Client: The target is the Holliday junction resolvase RusA-like endonuclease from Lachnospiraceae: MKYKIIIPGQMKGLNELLNGRYYDKRSRSYHNKVKSENDALCVDAIRFSRSLRKVKIQNPIIIDYRIFAGDKRHDRMNLLSAIDKSFEDALQKTGIIKNDGWDDVLNTTHSFYIDRENPRIEITIMEVDT

The starting antibody, numbered sequentially along each chain, is: VH: QVQLVQSGAEVKKPGSSVKVSCKASGYTFTDYAMHWVRQAPGQGLEWIGYIYPLNDVIEYNQNFKDKATITADESTNTAYMELSSLRSEDTAFYFCARERDAFDYWGQGTTVTVSS VL: DIQLTQSPSSLSASVGDRVTMSCKSSQSLISSSTGTTYLAWYQQKPGKAPKLLIYWGNKLKSGVPSRFSGSGSGTDFTLTISSLQPEDIATYYCHQYYSGYTFGGGTKLEIK

This is the structural model for those sequences.
Amino acid sequence: MKYKIIIPGQMKGLNELLNGRYYDKRSRSYHNKVKSENDALCVDAIRFSRSLRKVKIQNPIIIDYRIFAGDKRHDRMNLLSAIDKSFEDALQKTGIIKNDGWDDVLNTTHSFYIDRENPRIEITIMEVDT
Amino acid sequence: QVQLVQSGAEVKKPGSSVKVSCKASGYTFTDYAMHWVRQAPGQGLEWIGYIYPLNDVIEYNQNFKDKATITADESTNTAYMELSSLRSEDTAFYFCARERDAFDYWGQGTTVTVSS
Amino acid sequence: DIQLTQSPSSLSASVGDRVTMSCKSSQSLISSSTGTTYLAWYQQKPGKAPKLLIYWGNKLKSGVPSRFSGSGSGTDFTLTISSLQPEDIATYYCHQYYSGYTFGGGTKLEIK
């Protein structure tokens, strides 16, 4: 079984994540505004995906990321690492998958493109039958 | 460029069925949901349902779950909607529409007329 | 089930006028996590398919004249035509895709 998720816009990369930390006086702890923004984009994209309506995935998965960057300023691998971290976390938060260990997410693949007019991430999840 | 071409007008008797087609071109058919929308003459728009062709996820408006059957054929890039047990109140224009950010491309519409 | 109420049901204006029409939702169409608005506006001329004008509440579809704009808060939305043209005679529908898919009843726009 395959599922398609599209995350619109330009997600923040690792360098932006490192600069996103701040002290929250209410909770008296550090938070990351950039991480929170990336997580929210992933959660929304999953919740509003038409291919994932009422879906819970029990089998192991492979995730393919097709990353359409708006410009050439980001380091490709820094962008990928930030995207994968937020997206796998979001899959668990939304209940699509239970866990993201070695037996749950078997592999990831990726490719990089430039699309100045429509930056986005096209994600395909592929279930692996046992 | 994206194009959705629907089958021609249909005249049907009450109690029969009709199958409307929507052939897609200019984009990857499996990447987007295909919706069906009804418009009775002189009336507003009413959502019927969608299919996601990649994995055949289907959702219906509850009012149409016993009336409409939505399918897709990846090999021909064509979505179908079959209406069963036709009645005169099923007389309408029927549109297919692709959902990307909203319903960004629509078919030309198919008139289904149900009369005795 | 999200209800959309459009007002007025019909509207008459002169060429060059600024035209506004309203769409009200029975519940918020804004994602609390991203602020994305799941409301669209369509133009439909008689015997034709609807044409997308505005998506995500205020984003203009490519190729749509800039005289069209969308605005609003989570339940109250407005479509504006800054300077009415003769070719803008149509019925306008709002549409929500936040939860399910619902269309408003339409606003029919006529030229005086």
């Amino acid at each position: 079984m395959k599922y398609k998720i599209i995350i619109p816009g330009q997600m923040k990369g690792l360098n932006e994540l490192l600069n996103g930390r701040y002290y929250d006086k209410r909770s008296r702890s550090y938070h990351n505004k950039v991480k929170s923004e990336n997580d929210a984009l992933c959660v929304d994209a999953i919740r509003f995906s038409r291919s994932l309506r009422k879906v819970k995935i029990q089998n192991p998965i492979i995730i393919d990321y097709r990353i359409f960057a708006g410009d050439k300023r980001h380091d490709r691998m820094n962008l990928l690492s930030a995207i994968d971290k937020s997206f796998e976390d979001a899959l668990q938060k939304t209940g699509i998958i239970k866990n993201d260990g070695w037996d749950d997410v078997l592999n990831t693949t990726h490719s990089f493109y430039i699309d100045r007019e429509n930056p986005r991430i096209e994600i395909t999840i592929m279930e692996v039958d046992t | 460029q994206v194009q959705l071409v629907q089958s021609g007008a249909e005249v049907k008797k009450p109690g029969s069925s009709v199958k409307v087609s929507c052939k897609a071109s200019g984009y990857t058919f499996t990447d987007y949901a295909m919706h069906w929308v009804r418009q009775a003459p002189g009336q507003g728009l009413e959502w019927i349902g969608y299919i996601y062709p990649l994995n055949d996820v289907i959702e219906y408006n509850q009012n149409f779950k016993d009336k409409a059957t939505i399918t897709a054929d990846e090999s021909t890039n064509t979505a179908y909607m079959e209406l069963s047990s036709l009645r005169s109140e099923d007389t309408a224009f029927y549109f297919c529409a692709r959902e990307r950010d909203a319903f960004d491309y629509w078919g030309q519409g198919t008139t289904v007329t149900v009369s005795s | 089930d999200i209800q959309l109420t459009q007002s007025p049901s019909s509207l008459s204006a002169s060429v060059g006028d600024r035209v506004t029409m309203s769409c009200k939702s029975s519940q918020s169409l804004i994602s609390s996590s991203t602020g994305t608005t799941y409301l669209a506006w369509y133009q439909q001329k008689p015997g034709k398919a609807p044409k997308l004008l505005i998506y995500w509440g205020n984003k203009l579809k490519s190729g749509v004249p800039s005289r069209f704009s969308g605005s609003g808060s989570g339940t109250d939305f407005t479509l504006t035509i800054s300077s009415l043209q003769p070719e803008d005679i149509a019925t306008y529908y709002c549409h929500q895709y936040y939860s399910g898919y619902t269309f408003g009843g339409g606003t029919k726009l006529e030229i005086k």

Consultant: Every structure and binding effect here is inferred by computation, not observed.

Client: The first trial changes heavy Tyr52 to Phe, in CDR-H2, where the ring rests against target Lys4, Arg50 and Ser51. What happens?

Consultant: Predicted affinity increases, making this the incumbent. Phe keeps those contacts, and heavy Tyr32 now meets target Ile6. The hydroxyl has no apparent hydrogen-bond partner, so removing it may spare the cost of burying it.

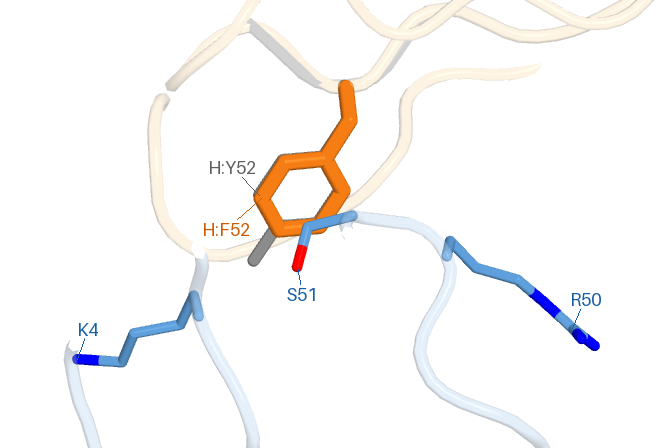
Heavy Tyr52 to Phe beside target Lys4, Arg50 and Ser51, with old side chains gray, new ones orange and target residues blue. Throughout, dashed lines are the polar contacts of just the one model drawn; a bond that most other predictions lack is treated as absent in the text.

Client: What about heavy Asp31 to Gln, Tyr50 to Trp and Glu59 to Tyr? Asp31 and Glu59 form salt bridges with target Lys4 and Arg53 respectively; Tyr50 lies against target Arg50 and hydrogen-bonds to its backbone.

Consultant: This is expected to be a much weaker binder, with no reliable placement on the target. Removing acids from a basic surface could be responsible, as could the bulkier Trp.

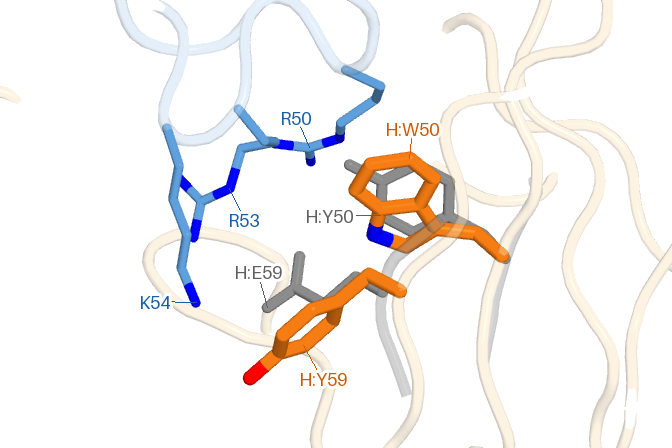
Heavy Glu59 to Tyr and Tyr50 to Trp, overlaid on the incumbent's pose near target Arg50, Arg53 and Lys54.

Client: Take heavy Asn55 to Gln, heavy Glu99 to Gln and light Ser31 to Thr. On the target, Asn55 touches Met1 and bonds to the Lys2 and Ser51 backbone, Glu99 pairs with Arg50, and Ser31 hydrogen-bonds to Asp44.

Consultant: Predicted affinity falls sharply, and the binding arrangement becomes uncertain. These mutations look conservative, but together they neutralize a salt bridge and reshape hydrogen-bonding side chains. Their effects cannot be separated.

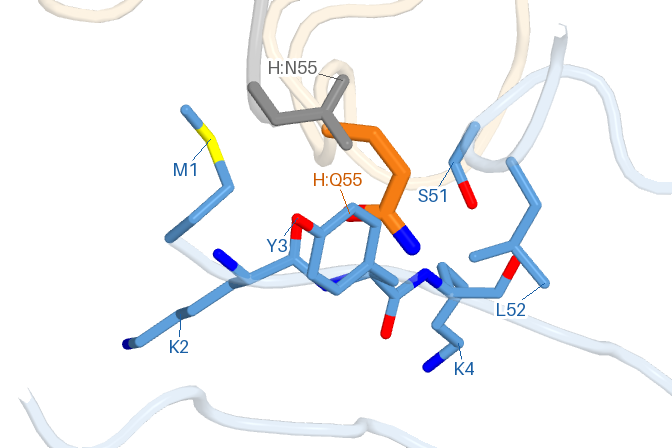
Heavy Asn55 to Gln, overlaid on the incumbent's pose near target Met1, Lys2, Tyr3, Lys4, Ser51 and Leu52.

Client: And light Tyr97 to Gln? This CDR-L3 residue hydrogen-bonds through its backbone to target Arg50.

Consultant: Predicted affinity is essentially unchanged, so the incumbent stays. Gln only grazes target Phe48 and Arg50, suggesting that neither the ring nor that bond matters much.

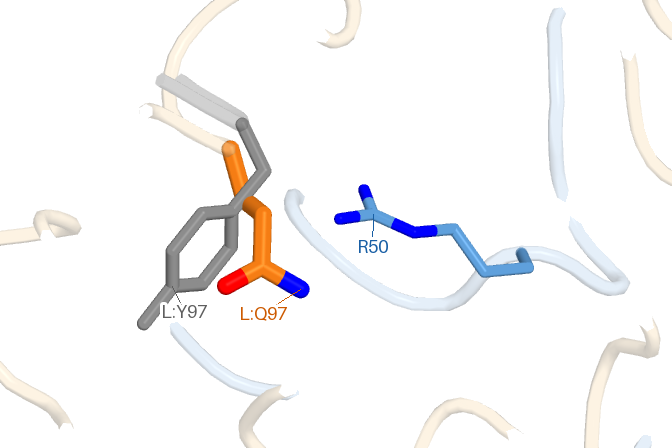
Light Tyr97 to Gln beside target Arg50.

Client: Consider heavy Ala33 to Phe, heavy Tyr50 to His and light Tyr101 to Lys. All sit against target Arg50, and both tyrosines hydrogen-bond to it.

Consultant: A far weaker binder is expected, without a dependable pose. Phe may crowd the arginine, and Lys would bring a like charge beside it.

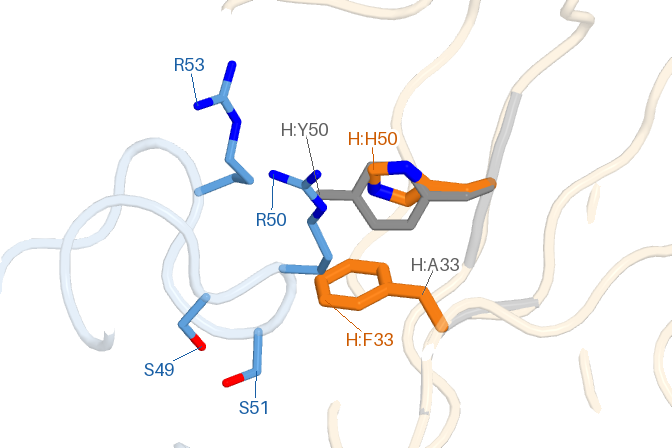
Heavy Tyr50 to His and Ala33 to Phe, overlaid on the incumbent's pose near target Ser49, Arg50, Ser51 and Arg53.

Client: How about heavy Asp31 to Asn, Leu54 to Tyr and Arg100 to Asn? Asp31 pairs with target Lys4 near target Glu122, Leu54 covers target Lys2, Tyr3 and Lys4, and Arg100 sits near target Arg120.

Consultant: Predicted affinity decreases greatly. Asn31 hydrogen-bonds to target Lys4 and Glu122, Tyr54 additionally reaches target Thr124, and Asn100 makes no lasting contact. The new contacts apparently cannot offset losing the salt bridge and some of the hold on target Arg50.

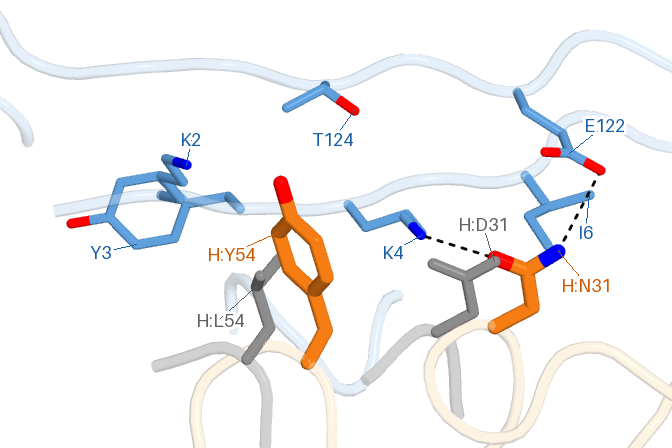
Heavy Leu54 to Tyr and Asp31 to Asn among target Lys2, Tyr3, Lys4, Ile6, Glu122 and Thr124.

Client: What of light Ser31 to Asp, where the CDR-L1 serine hydrogen-bonds to target Asp44?

Consultant: That alone is expected to make a much weaker binder, with no trustworthy placement. Replacing a hydrogen-bond donor with a carboxylate probably repels target Asp44.

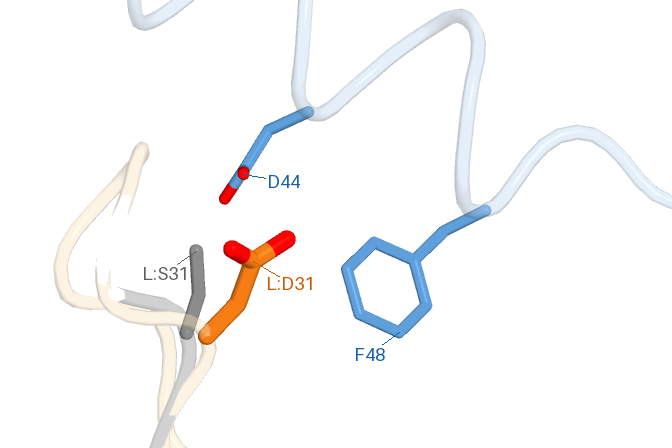
Light Ser31 to Asp, overlaid on the incumbent's pose near target Asp44 and Phe48.

Client: Suppose heavy Glu99 to Asp, light Ser33 to Ala and light Gly57 to Ala. Glu99 pairs with target Arg50, Ser33 touches target Ala40 and hydrogen-bonds to target Arg47, and Gly57 has no regular partner.

Consultant: Predicted affinity holds about level, and the incumbent stands. Asp99 retains the salt bridge, Ala33 keeps only the Ala40 contact, and Ala57 remains unengaged. Either acid seems adequate at heavy 99.

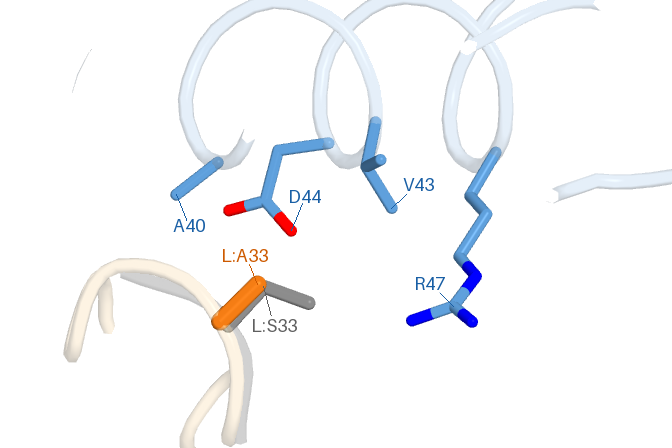
Light Ser33 to Ala near target Ala40, Val43, Asp44 and Arg47.

Client: What follows from heavy Asp31 to Pro, heavy Glu59 to Arg and light Tyr97 to Arg? The acids pair with target Lys4 and Arg53, and Tyr97's backbone bonds to target Arg50.

Consultant: Predicted affinity drops steeply, and no convincing pose emerges. Trading away acids and adding arginines probably suits this positive surface poorly; proline may also distort CDR-H1.

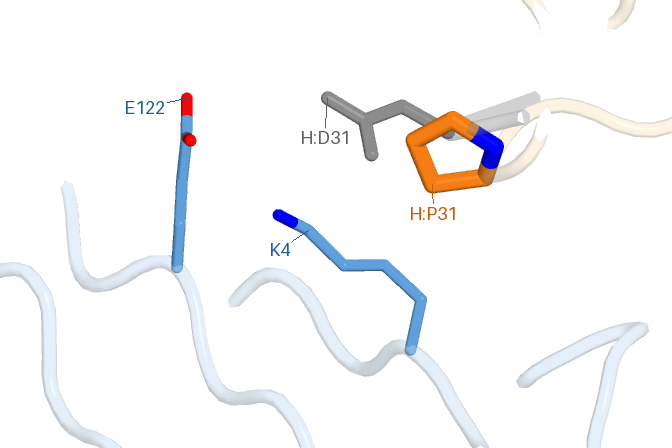
Heavy Asp31 to Pro, overlaid on the incumbent's pose near target Lys4 and Glu122.

Client: Now take heavy Val57 to Asn, light Ser33 to Ala and light Thr36 to Arg. On the target, Val57 skims Arg50, Ser51 and Arg53, Ser33 contacts Ala40 and Arg47, and Thr36 brushes Asp44.

Consultant: This is expected to be a stronger binder and becomes the incumbent. Asn57 hydrogen-bonds to the backbone of target Arg50, Ser51 and Arg53, while heavy Tyr50 and light Tyr97 lose their bonds to Arg50. Ala33 stays against target Ala40, and Arg36 makes only glancing contacts. An amide satisfying exposed backbone at the helix end is a plausible explanation, though it is never tested alone.

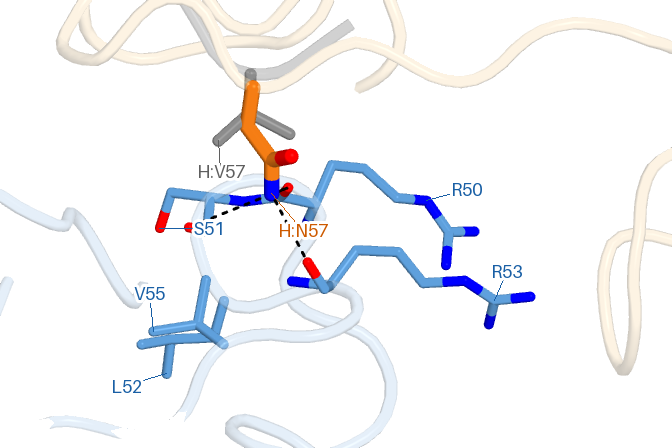
Heavy Val57 to Asn beside target Arg50, Ser51, Leu52, Arg53 and Val55.

Client: What about heavy Phe52 to Tyr, light Tyr38 to Leu and light Trp56 to Val? Phe52 meets target Lys4, Arg50 and Ser51; Tyr38 touches target Phe48 and bonds to target Asp44; Trp56 rests on target Pro8.

Consultant: A large decrease in affinity is predicted. Tyr52 keeps the same neighbors, but Leu38 loses the hydrogen bond and Val56 no longer holds Pro8. Those losses probably add to the cost of restoring the hydroxyl.

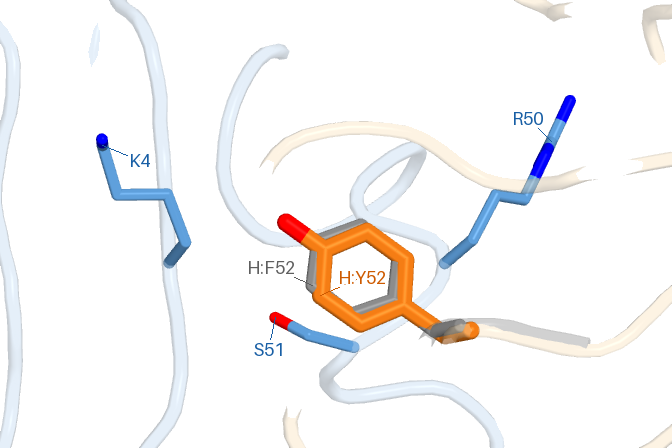
Heavy Phe52 to Tyr beside target Lys4, Arg50 and Ser51.

Client: And heavy Tyr32 to Glu, heavy Ala33 to Thr and light Tyr98 to Lys? They lie against target Ile6, Arg50 and Phe48 respectively.

Consultant: The variant is expected to be a far weaker binder. Thr33 still touches Arg50, but Glu32 and Lys98 have no stable partners. Charged side chains seem poor replacements for rings covering hydrophobic residues.

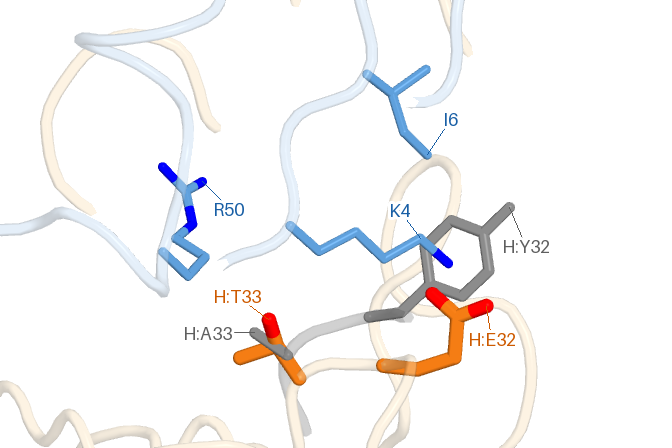
Heavy Ala33 to Thr and Tyr32 to Glu near target Lys4, Ile6 and Arg50.

Client: Consider heavy Tyr50 to Leu, light Thr34 to Asn and light Tyr101 to Asn. Both tyrosines flank target Arg50, the light one hydrogen-bonding to it. Thr34 touches target Ala40 and Leu41 and bonds to target Asp44.

Consultant: Predicted affinity decreases. Leu50 maintains contact with Arg50, but Asn101 scarcely reaches it, and Asn34 shifts to target Pro8. The lost hydrogen bonds may explain the decline.

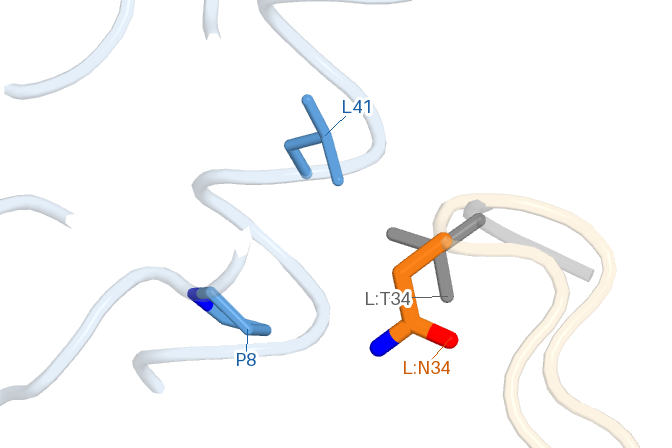
Light Thr34 to Asn near target Pro8 and Leu41, with the incumbent overlaid on the variant's pose.

Client: How about heavy Arg100 to Leu, heavy Asp101 to Thr and light Tyr101 to Asp? In CDR-H3, Arg100 lies near target Arg120 and Asp101 has no consistent contact. Tyr101 touches and hydrogen-bonds to target Arg50.

Consultant: Predicted affinity increases, and this becomes the incumbent. Heavy Leu100 settles against target Ile6, heavy Thr101 grazes target Pro8, and light Asp101 forms a salt bridge with target Arg50. Less repulsion, added hydrophobic contact and the new charge pair could all contribute.

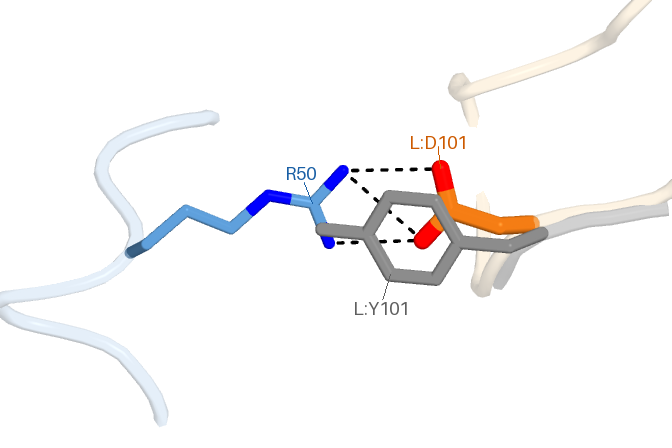
Light Tyr101 to Asp beside target Arg50.

Client: What happens with heavy His35 to Tyr, heavy Leu54 to Asn and light Tyr97 to Thr? His35 and Tyr97 lightly contact target Arg50, Tyr97 also brushes target Phe48, and Leu54 covers target Lys2, Tyr3 and Lys4.

Consultant: It is expected to be a weaker binder. Tyr35 gains a hydrogen bond to Arg50 and Thr97 stays peripheral, but Asn54 hardly meets the strand. Heavy Asn55 also loses its bond to target Lys2, and heavy Glu59 its salt bridge, now with target Lys54. A loosened CDR-H2 is the likely cause.

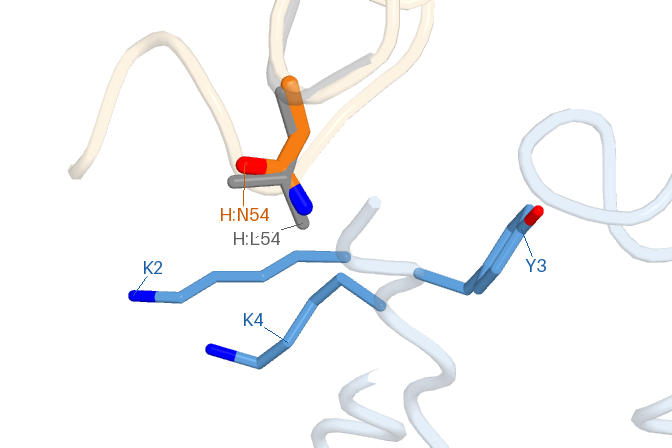
Heavy Leu54 to Asn beside target Lys2, Tyr3 and Lys4.

Client: Which design is best overall?

Consultant: The incumbent, expected to be a much stronger binder than the start. It carries heavy Tyr52 to Phe, Val57 to Asn, Arg100 to Leu and Asp101 to Thr, with light Ser33 to Ala, Thr36 to Arg and Tyr101 to Asp.

Its sequence is: VH: QVQLVQSGAEVKKPGSSVKVSCKASGYTFTDYAMHWVRQAPGQGLEWIGYIFPLNDNIEYNQNFKDKATITADESTNTAYMELSSLRSEDTAFYFCARELTAFDYWGQGTTVTVSS VL: DIQLTQSPSSLSASVGDRVTMSCKSSQSLISSATGRTYLAWYQQKPGKAPKLLIYWGNKLKSGVPSRFSGSGSGTDFTLTISSLQPEDIATYYCHQYYSGDTFGGGTKLEIK

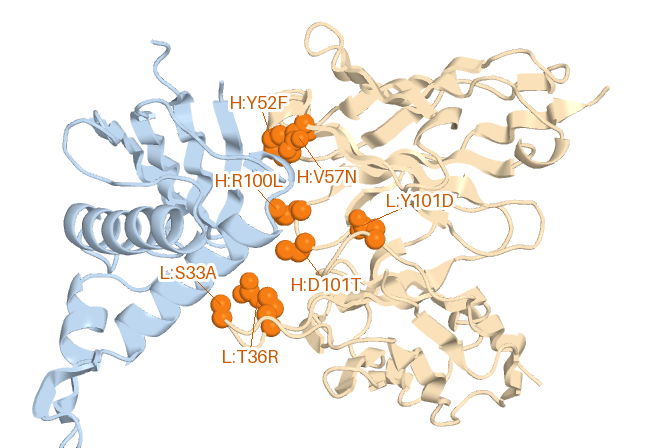
The final complex, with the target pale blue, the binder pale orange and side chains differing from the start as orange spheres.

Client: What does this target want from a binder?

Consultant: The predictions favor surrounding target Arg50 with acids at heavy 99 and light 101, a small heavy Ala33, and rings at heavy Tyr50 and Phe52. Heavy Asp31 and Glu59 complement nearby target lysines, while heavy Asn55 and Asn57 satisfy target backbone. Target Asp44 suits hydroxyls at light 31, 34 and 38.

They also favor hydrophobic cover: heavy Leu54 on the target's first strand, heavy Tyr32 and Leu100 on target Ile6, light Trp56 on target Pro8, and light Tyr38 and Tyr98 on target Phe48.

They disfavor an acid facing target Asp44, positive charges near target Arg50, and stripping away those rings or salt bridges. Most of these preferences come from combined mutations; the clearest individual evidence supports Phe at heavy 52 and avoiding Asp at light 31.